The target was a putative anti-sigma regulatory factor, a serine/threonine protein kinase.

Target sequence: MPTGSASESPHLAPAGFRHDAFVYTDDDDFVRQAVTYVHDGLAAGETVVAVLPEVRNSLLRKELDGVADQVVFLDMTQLGRNPARIIPLWRTLLDQAPDIPLRGLGEPAYPGRTPSELAEAALHELLLDVAFEHTSPFHLRCPYSASLPIRPAEVHVSAAGPARTAAERVFRTPLAAVPAQARQREFGRDDLTEVRYEVNTAAKELGMPAGRIEDIELALHEICTNSVRFGGGQGRLSWWTADGNLVCDVADGGRIDDLLVGRVLPPADGLGGRGVWLAHQLCDLVQIRSGDTGTQVRLHTRLR

Starting minibinder sequence: MEDSEERFDRRMDDLAKRFKKRVDNPEDKRFVSRVVEKFREYFPLILQIASEDDSEELVDELVDFVDEFIDKELEERREE

Modelled complex:
């Protein structure tokens, strides 16, 4: 019998959630790393879901060839244009097949995002570790183009505690100041219809499609109502255009402690969370920051 | 035969019609329509990956969730 070979102690099994990343420099580099990851999942009998921009889904399908139909492919530029929509997708997938490990390949921080979208993608990566601290087996790997300013190590931490601390730091830091040229309007309960009407008028003058105008009106109603109900009875609405979007900022004196507000399907009796969730669905991007100086919700809707 | 996504769509249409009959306010009718449409865009992707054995129960659960979501939201809108 050989001596000196001690078995390693099994001591810290990872949590059910494993969250890591890889950097790719070009298409071949992406394919090499993604295909290995996907093949490992298929060989292990895991459910494999790729949520990527279609250009990368196409590269991966082609390389997988005869086994591509065993992988679920979803378009990140549609499902995750607003990164806050991504966590509920993974949560629902886990809930539907808790006995089968889930293996995800997701690129929320894809090339071509605006700086505000990249900031939200980075926050999303931190919030994943918070949201899935206690879950059935789920391995999520996130590709990053080497061209992006995000450093994966900064947003792929090893545990929920450090991720929560980092996410809180981001969440508690105010957004960039409202531009000096922005239109501004203070509101209370009695002003809700009027302020929505003012934004509707501005959106029409900008030539926004009617459906998008309806969406921003509904989102503003929900968010401004939250300011009245939970934000001290009043708020300030500011709006301007930037980066091809109508941007609406709602600020109040309230505080939000739930880092995942609007990023999980709310319970039916949840207070205020349904409106925030709906705003995330209605708008192309929603940024929420809340701390000692109050709460901001900044809504972005494409002009075209 | 109607698949799970088609059944979900039909149930969403029925749900929207029912809620729209309950409200008189055009703004609330628009709310119902947009919420139903957003769930109709979101949940079928989940149905795509569910096993066939689970998909019928899943449709029922998702429809019930949307029903309760809208019901509670409309209640809050009237109270505010």
């Amino acid at each position: 019998m050989p001596t000196g070979s001690a078995s390693e102690s099994p001591h810290l099994a990872p949590a059910g959630f494993r969250h890591d990343a890889f950097v790719y420099t070009d298409d071949d580099d992406f394919v090499r790393q993604a295909v290995t990851y996907v093949h490992d999942g298929l060989a292990a009998g895991e459910t494999v879901v790729a949520v990527l921009p279609e250009v990368r889904n196409s590269l991966l399908r082609k390389e997988l060839d005869g086994v591509a139909d065993q992988v679920v492919f979803l378009d990140m530029t549609q499902l995750g244009r607003n990164p806050a929509r991504i966590i509920p997708l993974w949560r629902t997938l886990l809930d539907q097949a808790p006995d089968i490990p889930l293996r995800g390949l997701g690129e929320p921080a894809y090339p071509g995002r605006t700086p505000s979208e990249l900031a939200e993608a980075a926050l999303h990566e931190l919030l994943l570790d918070v949201a899935f601290e206690h879950t059935s087996p789920f391995h999520l790997r996130c590709p990053y183009s080497a061209s992006l300013p995000i450093r994966p190590a900064e947003v792929h931490v090893s545990a929920a505690g450090p991720a929560r601390t980092a996410a809180e730091r981001v969440f508690r830091t105010p957004l960039a100041a409202v531009p000096a040229q922005a239109r501004q309007r203070e509101f209370g309960r009695d002003d809700l219809t009027e302020v929505r009407y003012e934004v509707n008028t501005a959106a029409k003058e900008l030539g926004m499609p009617a459906g998008r105008i309806e969406d921003i009106e509904l989102a503003l109603h929900e968010i401004c109502t939250n300011s009245v109900r939970f934000g001290g009875g009043q708020g300030r609405l500011s709006w301007w255009t930037a980066d091809g979007n109508l941007v609406c900022d709602v600020a109040d004196g309230g505080r939000i402690d739930d880092l995942l507000v609007g990023r999980v399907l709310p319970p039916a009796d949840g207070l205020g969370g349904r409106g925030v969730w709906l705003a995330h669905q209605l708008c192309d991007l929603v940024q929420i920051r809340s701390g000692d100086t109050g709460t901001q919700v900044r809504l972005h809707t494409r002009l075209r | 035969m109607e698949d799970s996504e088609e059944r979900f769509d039909r149930r969403m249409d029925d749900l929207a019609k029912r809620f729209k009959k309950r409200v008189d306010n055009p703004e609330d009718k628009r709310f119902v329509s947009r919420v139903v449409e957003k769930f109709r865009e979101y949940f079928p992707l989940i149905l795509q990956i569910a096993s066939e054995d689970d998909s019928e129960e899943l449709v029922d659960e998702l429809v019930d969730f949307v029903d309760e979501f809208i019901d509670k939201e409309l209640e809050e809108r009237r109270e505010e």

Every structure and effect reported here came from computational prediction, and none was measured.

## Variant 1: L45A+E68T+K72A

L45A+E68T+K72A raised the binder's predicted affinity. In binder helix 2, Leu45 had rested against target Leu79, whereas the smaller Ala45 met Leu74. In helix 3, Thr68 kept the contact with target Ala268 and added Asp269, while position 72 stayed marginal. Elsewhere, binder Phe65 and Phe69 also reached Ala268, and Glu80 lost a salt bridge to target Arg229. Removing a negative charge near Asp269 may have let this target loop settle closer, although no mutation was tested alone. The variant became the baseline.

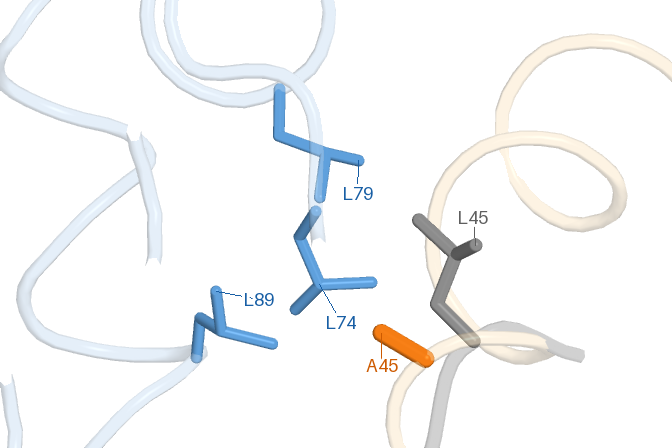
L45A beside target Leu74, Leu79 and Leu89, with the old side chain gray, the new one orange and target residues blue. Dashes in these pictures mark polar contacts in a single prediction; some don't hold up in repeat predictions, and the text doesn't count them.

## Variant 2: F65Y

Following F65Y, predicted affinity increased relative to the baseline. The helix 3 ring still lay against target Leu265 and Ala268, and its new hydroxyl formed a hydrogen bond to the backbone of Pro266. Tyrosine probably suited this loop because it could satisfy an exposed backbone group without giving up nonpolar contact. The mutation was carried forward.

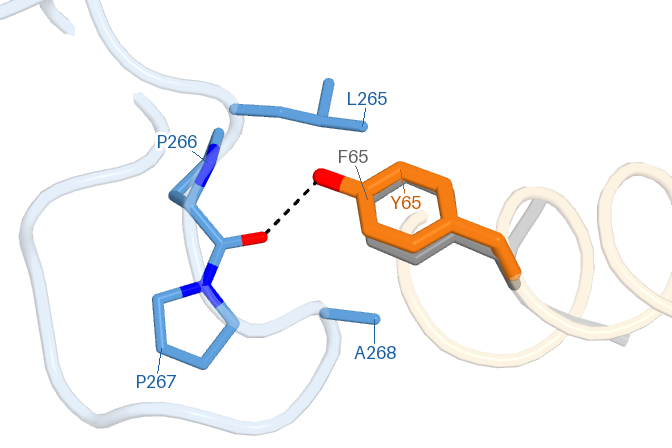
F65Y beside target Leu265, Pro266, Pro267 and Ala268.

## Variant 3: A50S

In the A50S variant, modelled recognition of the target was essentially intact. Ala50, in the loop after binder helix 2, had only grazed target Gln96, and serine found no lasting partner. There was apparently little to gain or lose by this small change at the periphery, and the baseline was retained.

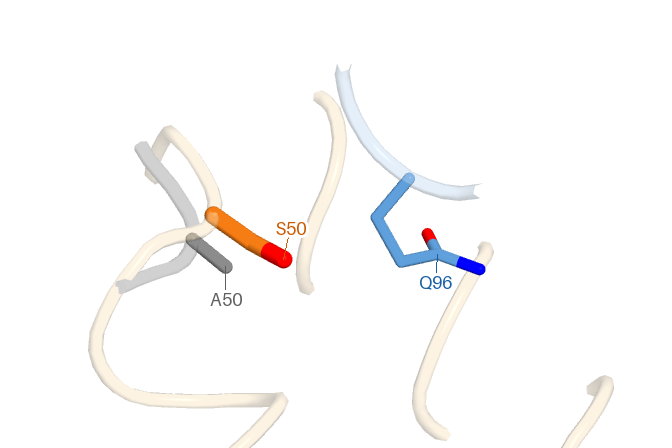
A50S near target Gln96.

## Variant 4: F39G

The F39G mutation was classed as affinity-reducing in the prediction. Phe39 in binder helix 2 had pressed against target Trp277, and glycine left nothing to reach the indole ring. The loss of aromatic packing was the likely cause, although glycine's tendency to destabilize helices may have contributed. Phe39 was kept.

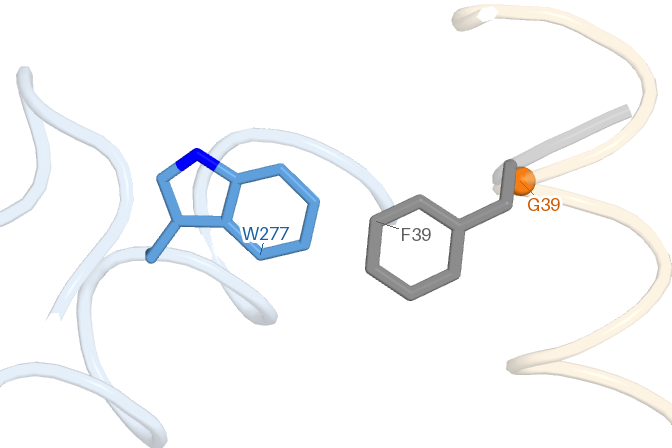
F39G beside target Trp277.

## Variant 5: V35Y+I46F

V35Y+I46F left predicted affinity about unchanged. Both helix 2 residues reached further: Tyr35 kept target Leu278 and added Leu218 and a hydrogen bond to Glu222, while Phe46 kept Thr92 and added Pro88 and Leu89. However, binder Tyr42 lost its hydrogen bond to the Leu89 backbone, and Ala45 and Ile49 parted from target Leu79 and Val72, respectively. The larger rings may have gained contacts at their neighbors' expense. Neither was adopted.

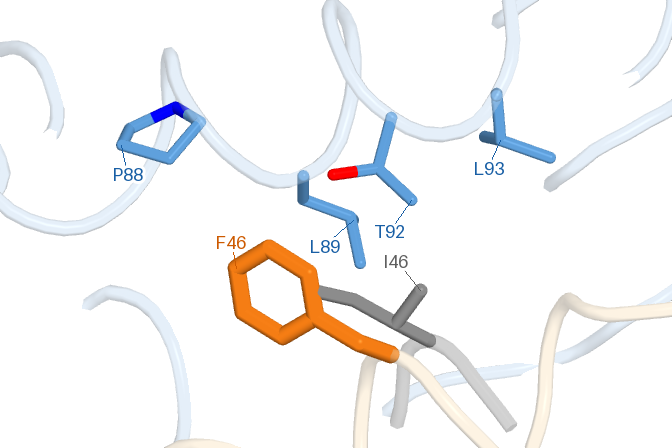
I46F beside target Pro88, Leu89, Thr92 and Leu93.

## Variant 6: E80T

After E80T, computed affinity stayed near that of the baseline. The binder's C-terminal Glu80 had formed a hydrogen bond to target His221, whereas threonine merely brushed Thr225. That bond seemed to contribute little, as is common at a mobile chain end. The baseline stood.

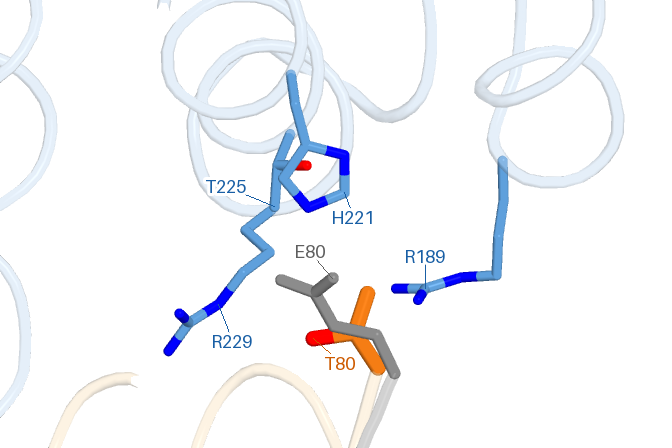
E80T near target Arg189, His221, Thr225 and Arg229.

## Variant 7: E80K

In the E80K variant, predicted recognition was preserved. Lysine also gave up the bond to target His221 and made only glancing contact with Arg189. Tolerance of both a neutral residue and a reversed charge suggested that the binder's terminus mattered little, despite the target arginines nearby. Glu80 remained.

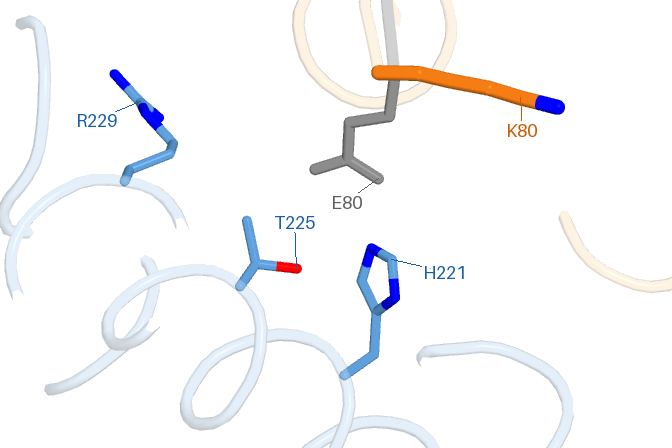
E80K near target His221, Thr225 and Arg229.

## Variant 8: D54Q

The prediction classed D54Q as roughly affinity-neutral. Aspartate and glutamine alike, early in binder helix 3, only skimmed target Gln96. Removing the charge therefore disturbed no firm interaction at this position, and the mutation was not carried forward.

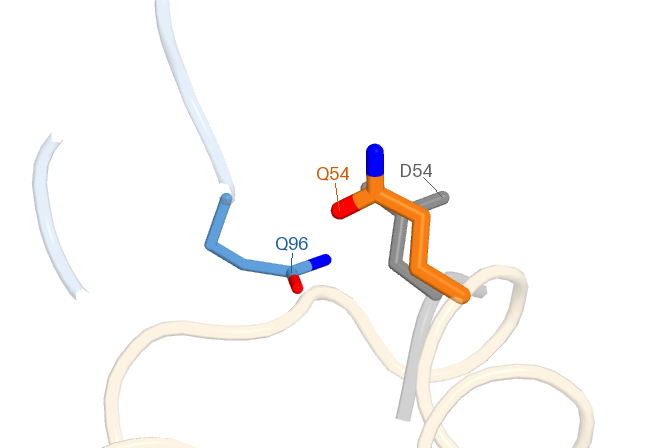
D54Q near target Gln96.

## Variant 9: Y42E+F69W+E76D

Y42E+F69W+E76D sharply lowered predicted affinity. Tyr42 in binder helix 2 had formed hydrogen bonds to the target backbone at Arg85 and Leu89, while Glu42 scarcely reached Gln281. In helix 3, Trp69 kept target Arg274 and Trp277 and added Ala268 and Leu278. The shorter Asp76 held the salt bridge to Arg274 but lost the one to target Arg229 and a hydrogen bond to the Gly272 backbone.

Replacing a ring with a carboxylate in largely nonpolar surroundings at position 42 was a plausible cause, but it could not be separated from the added bulk at 69 or the reduced reach at 76. The variant was discarded.

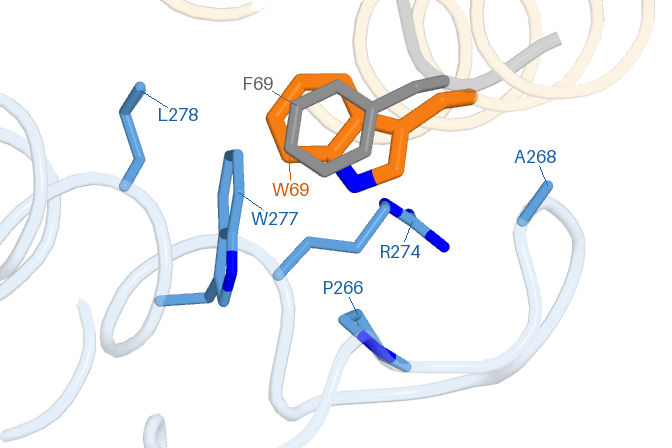
F69W beside target Pro266, Ala268, Arg274, Trp277 and Leu278.

## Variant 10: F43I+F69I

Following F43I+F69I, modelled affinity fell far below the baseline. Phe43 in binder helix 2 had leaned on target Leu265, but Ile43 had no stable contact. In helix 3, Ile69 met target Pro266 in place of Arg274 and Trp277. Hydrophobicity alone appeared insufficient at one or both positions, perhaps because branched isoleucine lacks the reach and flat face of a ring. Both phenylalanines stayed.

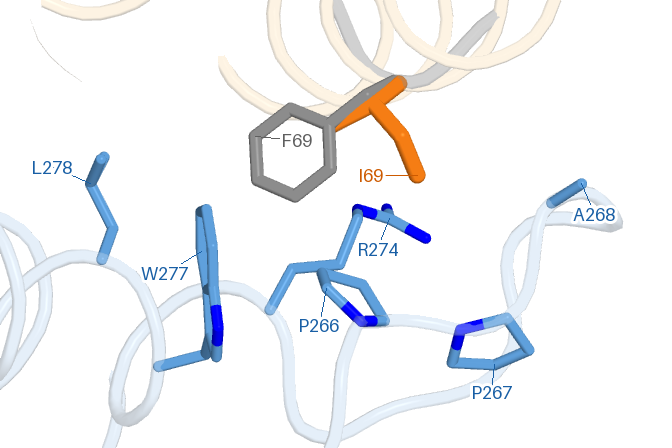
F69I beside target Pro266, Ala268, Arg274 and Trp277.

## Variant 11: Y42F+I46A

In the Y42F+I46A variant, predicted recognition of the target was better. Without its hydroxyl, binder residue 42 exchanged hydrogen bonds to the target backbone for packing among Pro88, Leu89, Leu265 and Trp277. One turn along helix 2, Ala46 touched target Gln96, where isoleucine had touched Thr92. The nonpolar ring probably fitted this hydrophobic cluster better, possibly helped by its smaller neighbor, but the two effects were not isolated. The pair entered the baseline.

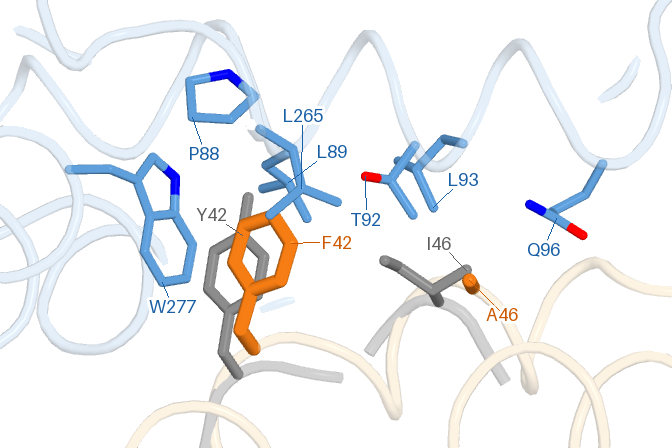
Y42F+I46A among target Pro88, Leu89, Thr92, Gln96, Leu265 and Trp277.

## Variant 12: F42T

F42T was predicted to be affinity-reducing. Threonine lost the ring's packing against target Pro88, Leu89, Leu265 and Trp277, making only faint contact with Leu79 and Gln281. This single mutation supported a direct role for binder Phe42, since a small polar side chain apparently could not fill the same space. Phenylalanine was retained.

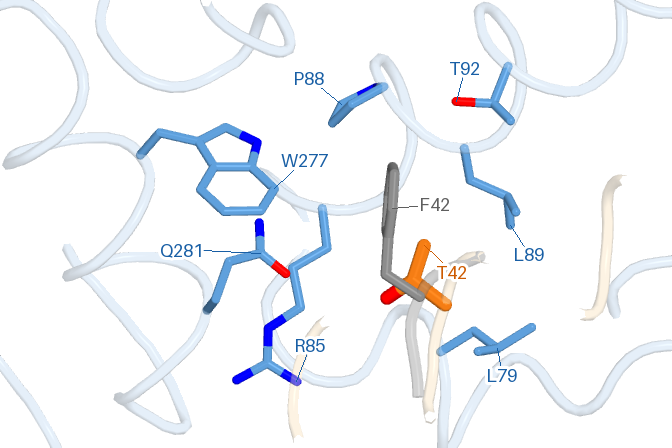
F42T near target Leu79, Pro88, Leu89, Trp277 and Gln281.

## Variant 13: D13N

D13N kept the binder's expected affinity about the same. Position 13 lay in binder helix 1, where neither aspartate nor asparagine had a persistent contact with the target, so the lost charge presumably mattered little. The baseline did not change.

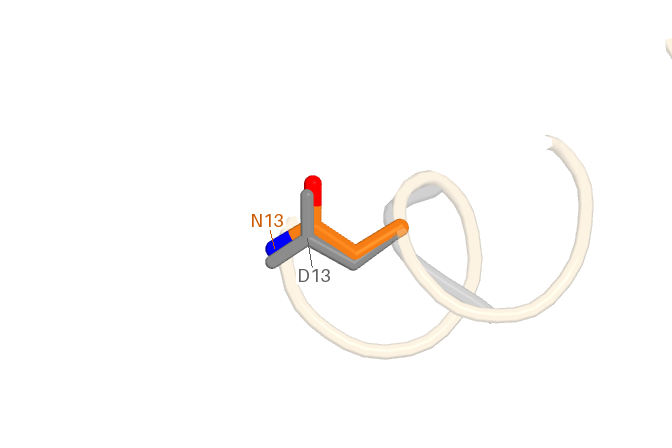
D13N, with no target residue close enough to be drawn.

## Variant 14: E76D

With E76D alone, predicted affinity was maintained at about the baseline level. Either acid, late in binder helix 3, formed a salt bridge with target Arg274. This pointed toward Y42E or F69W as the source of the large loss in variant 9. The comparison was imperfect, however, because Glu76 in the present baseline already lacked its earlier links to target Arg229 and Gly272. Glutamate was kept.

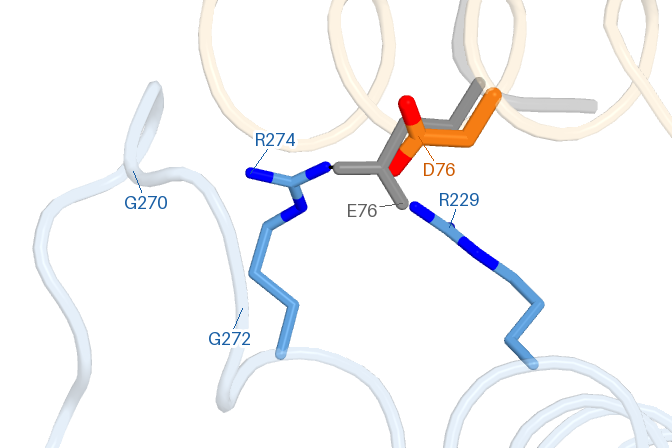
E76D near target Arg229, Gly270, Gly272 and Arg274.

## The final design

The best design overall was variant 11, which carried Y42F+L45A+I46A+F65Y+E68T+K72A. It was predicted to bind far better than the starting design, and its interface was modelled with confidence.

Final sequence: MEDSEERFDRRMDDLAKRFKKRVDNPEDKRFVSRVVEKFREFFPAALQIASEDDSEELVDELVDYVDTFIDAELEERREE

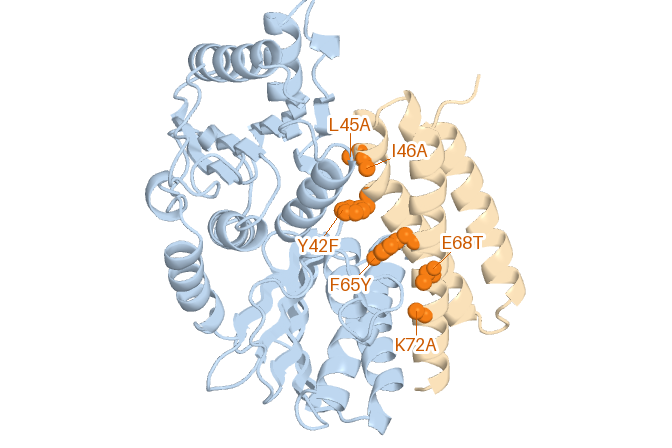
The final complex, with the target pale blue, the binder pale orange and side chains that differ from the start as orange spheres.

## What the target wanted from a binder

The predictions favored an aromatic core on binder helices 2 and 3, gathered around target Trp277 and Leu265. Single mutations gave the clearest support for Phe39 against Trp277, Phe42 in the cluster that included Pro88 and Leu89, and Tyr65 bonded to the Pro266 backbone. Phe43 and Phe69 were supported only as a pair. The value of a ring hydroxyl appeared to depend on its surroundings, since the best design had one at 65 and none at 42.

Around this core, the predictions favored alanine at binder positions 45, 46 and 72 and threonine at 68, though only in combinations. Salt bridges joined binder Glu27 to target Arg196, binder Arg34 and Lys38 to Asp215, and binder Glu73 and Glu76 to Arg274. Of these, only position 76 was varied, and either acid served in the final design. The mutations tried at 13, 50, 54 and 80 made little difference.

The main change to avoid was replacing core rings with small, branched or charged residues, as every variant that did so lost predicted affinity. Nor were added contacts enough: larger rings at 35 and 46 together touched more of the target without a predicted gain.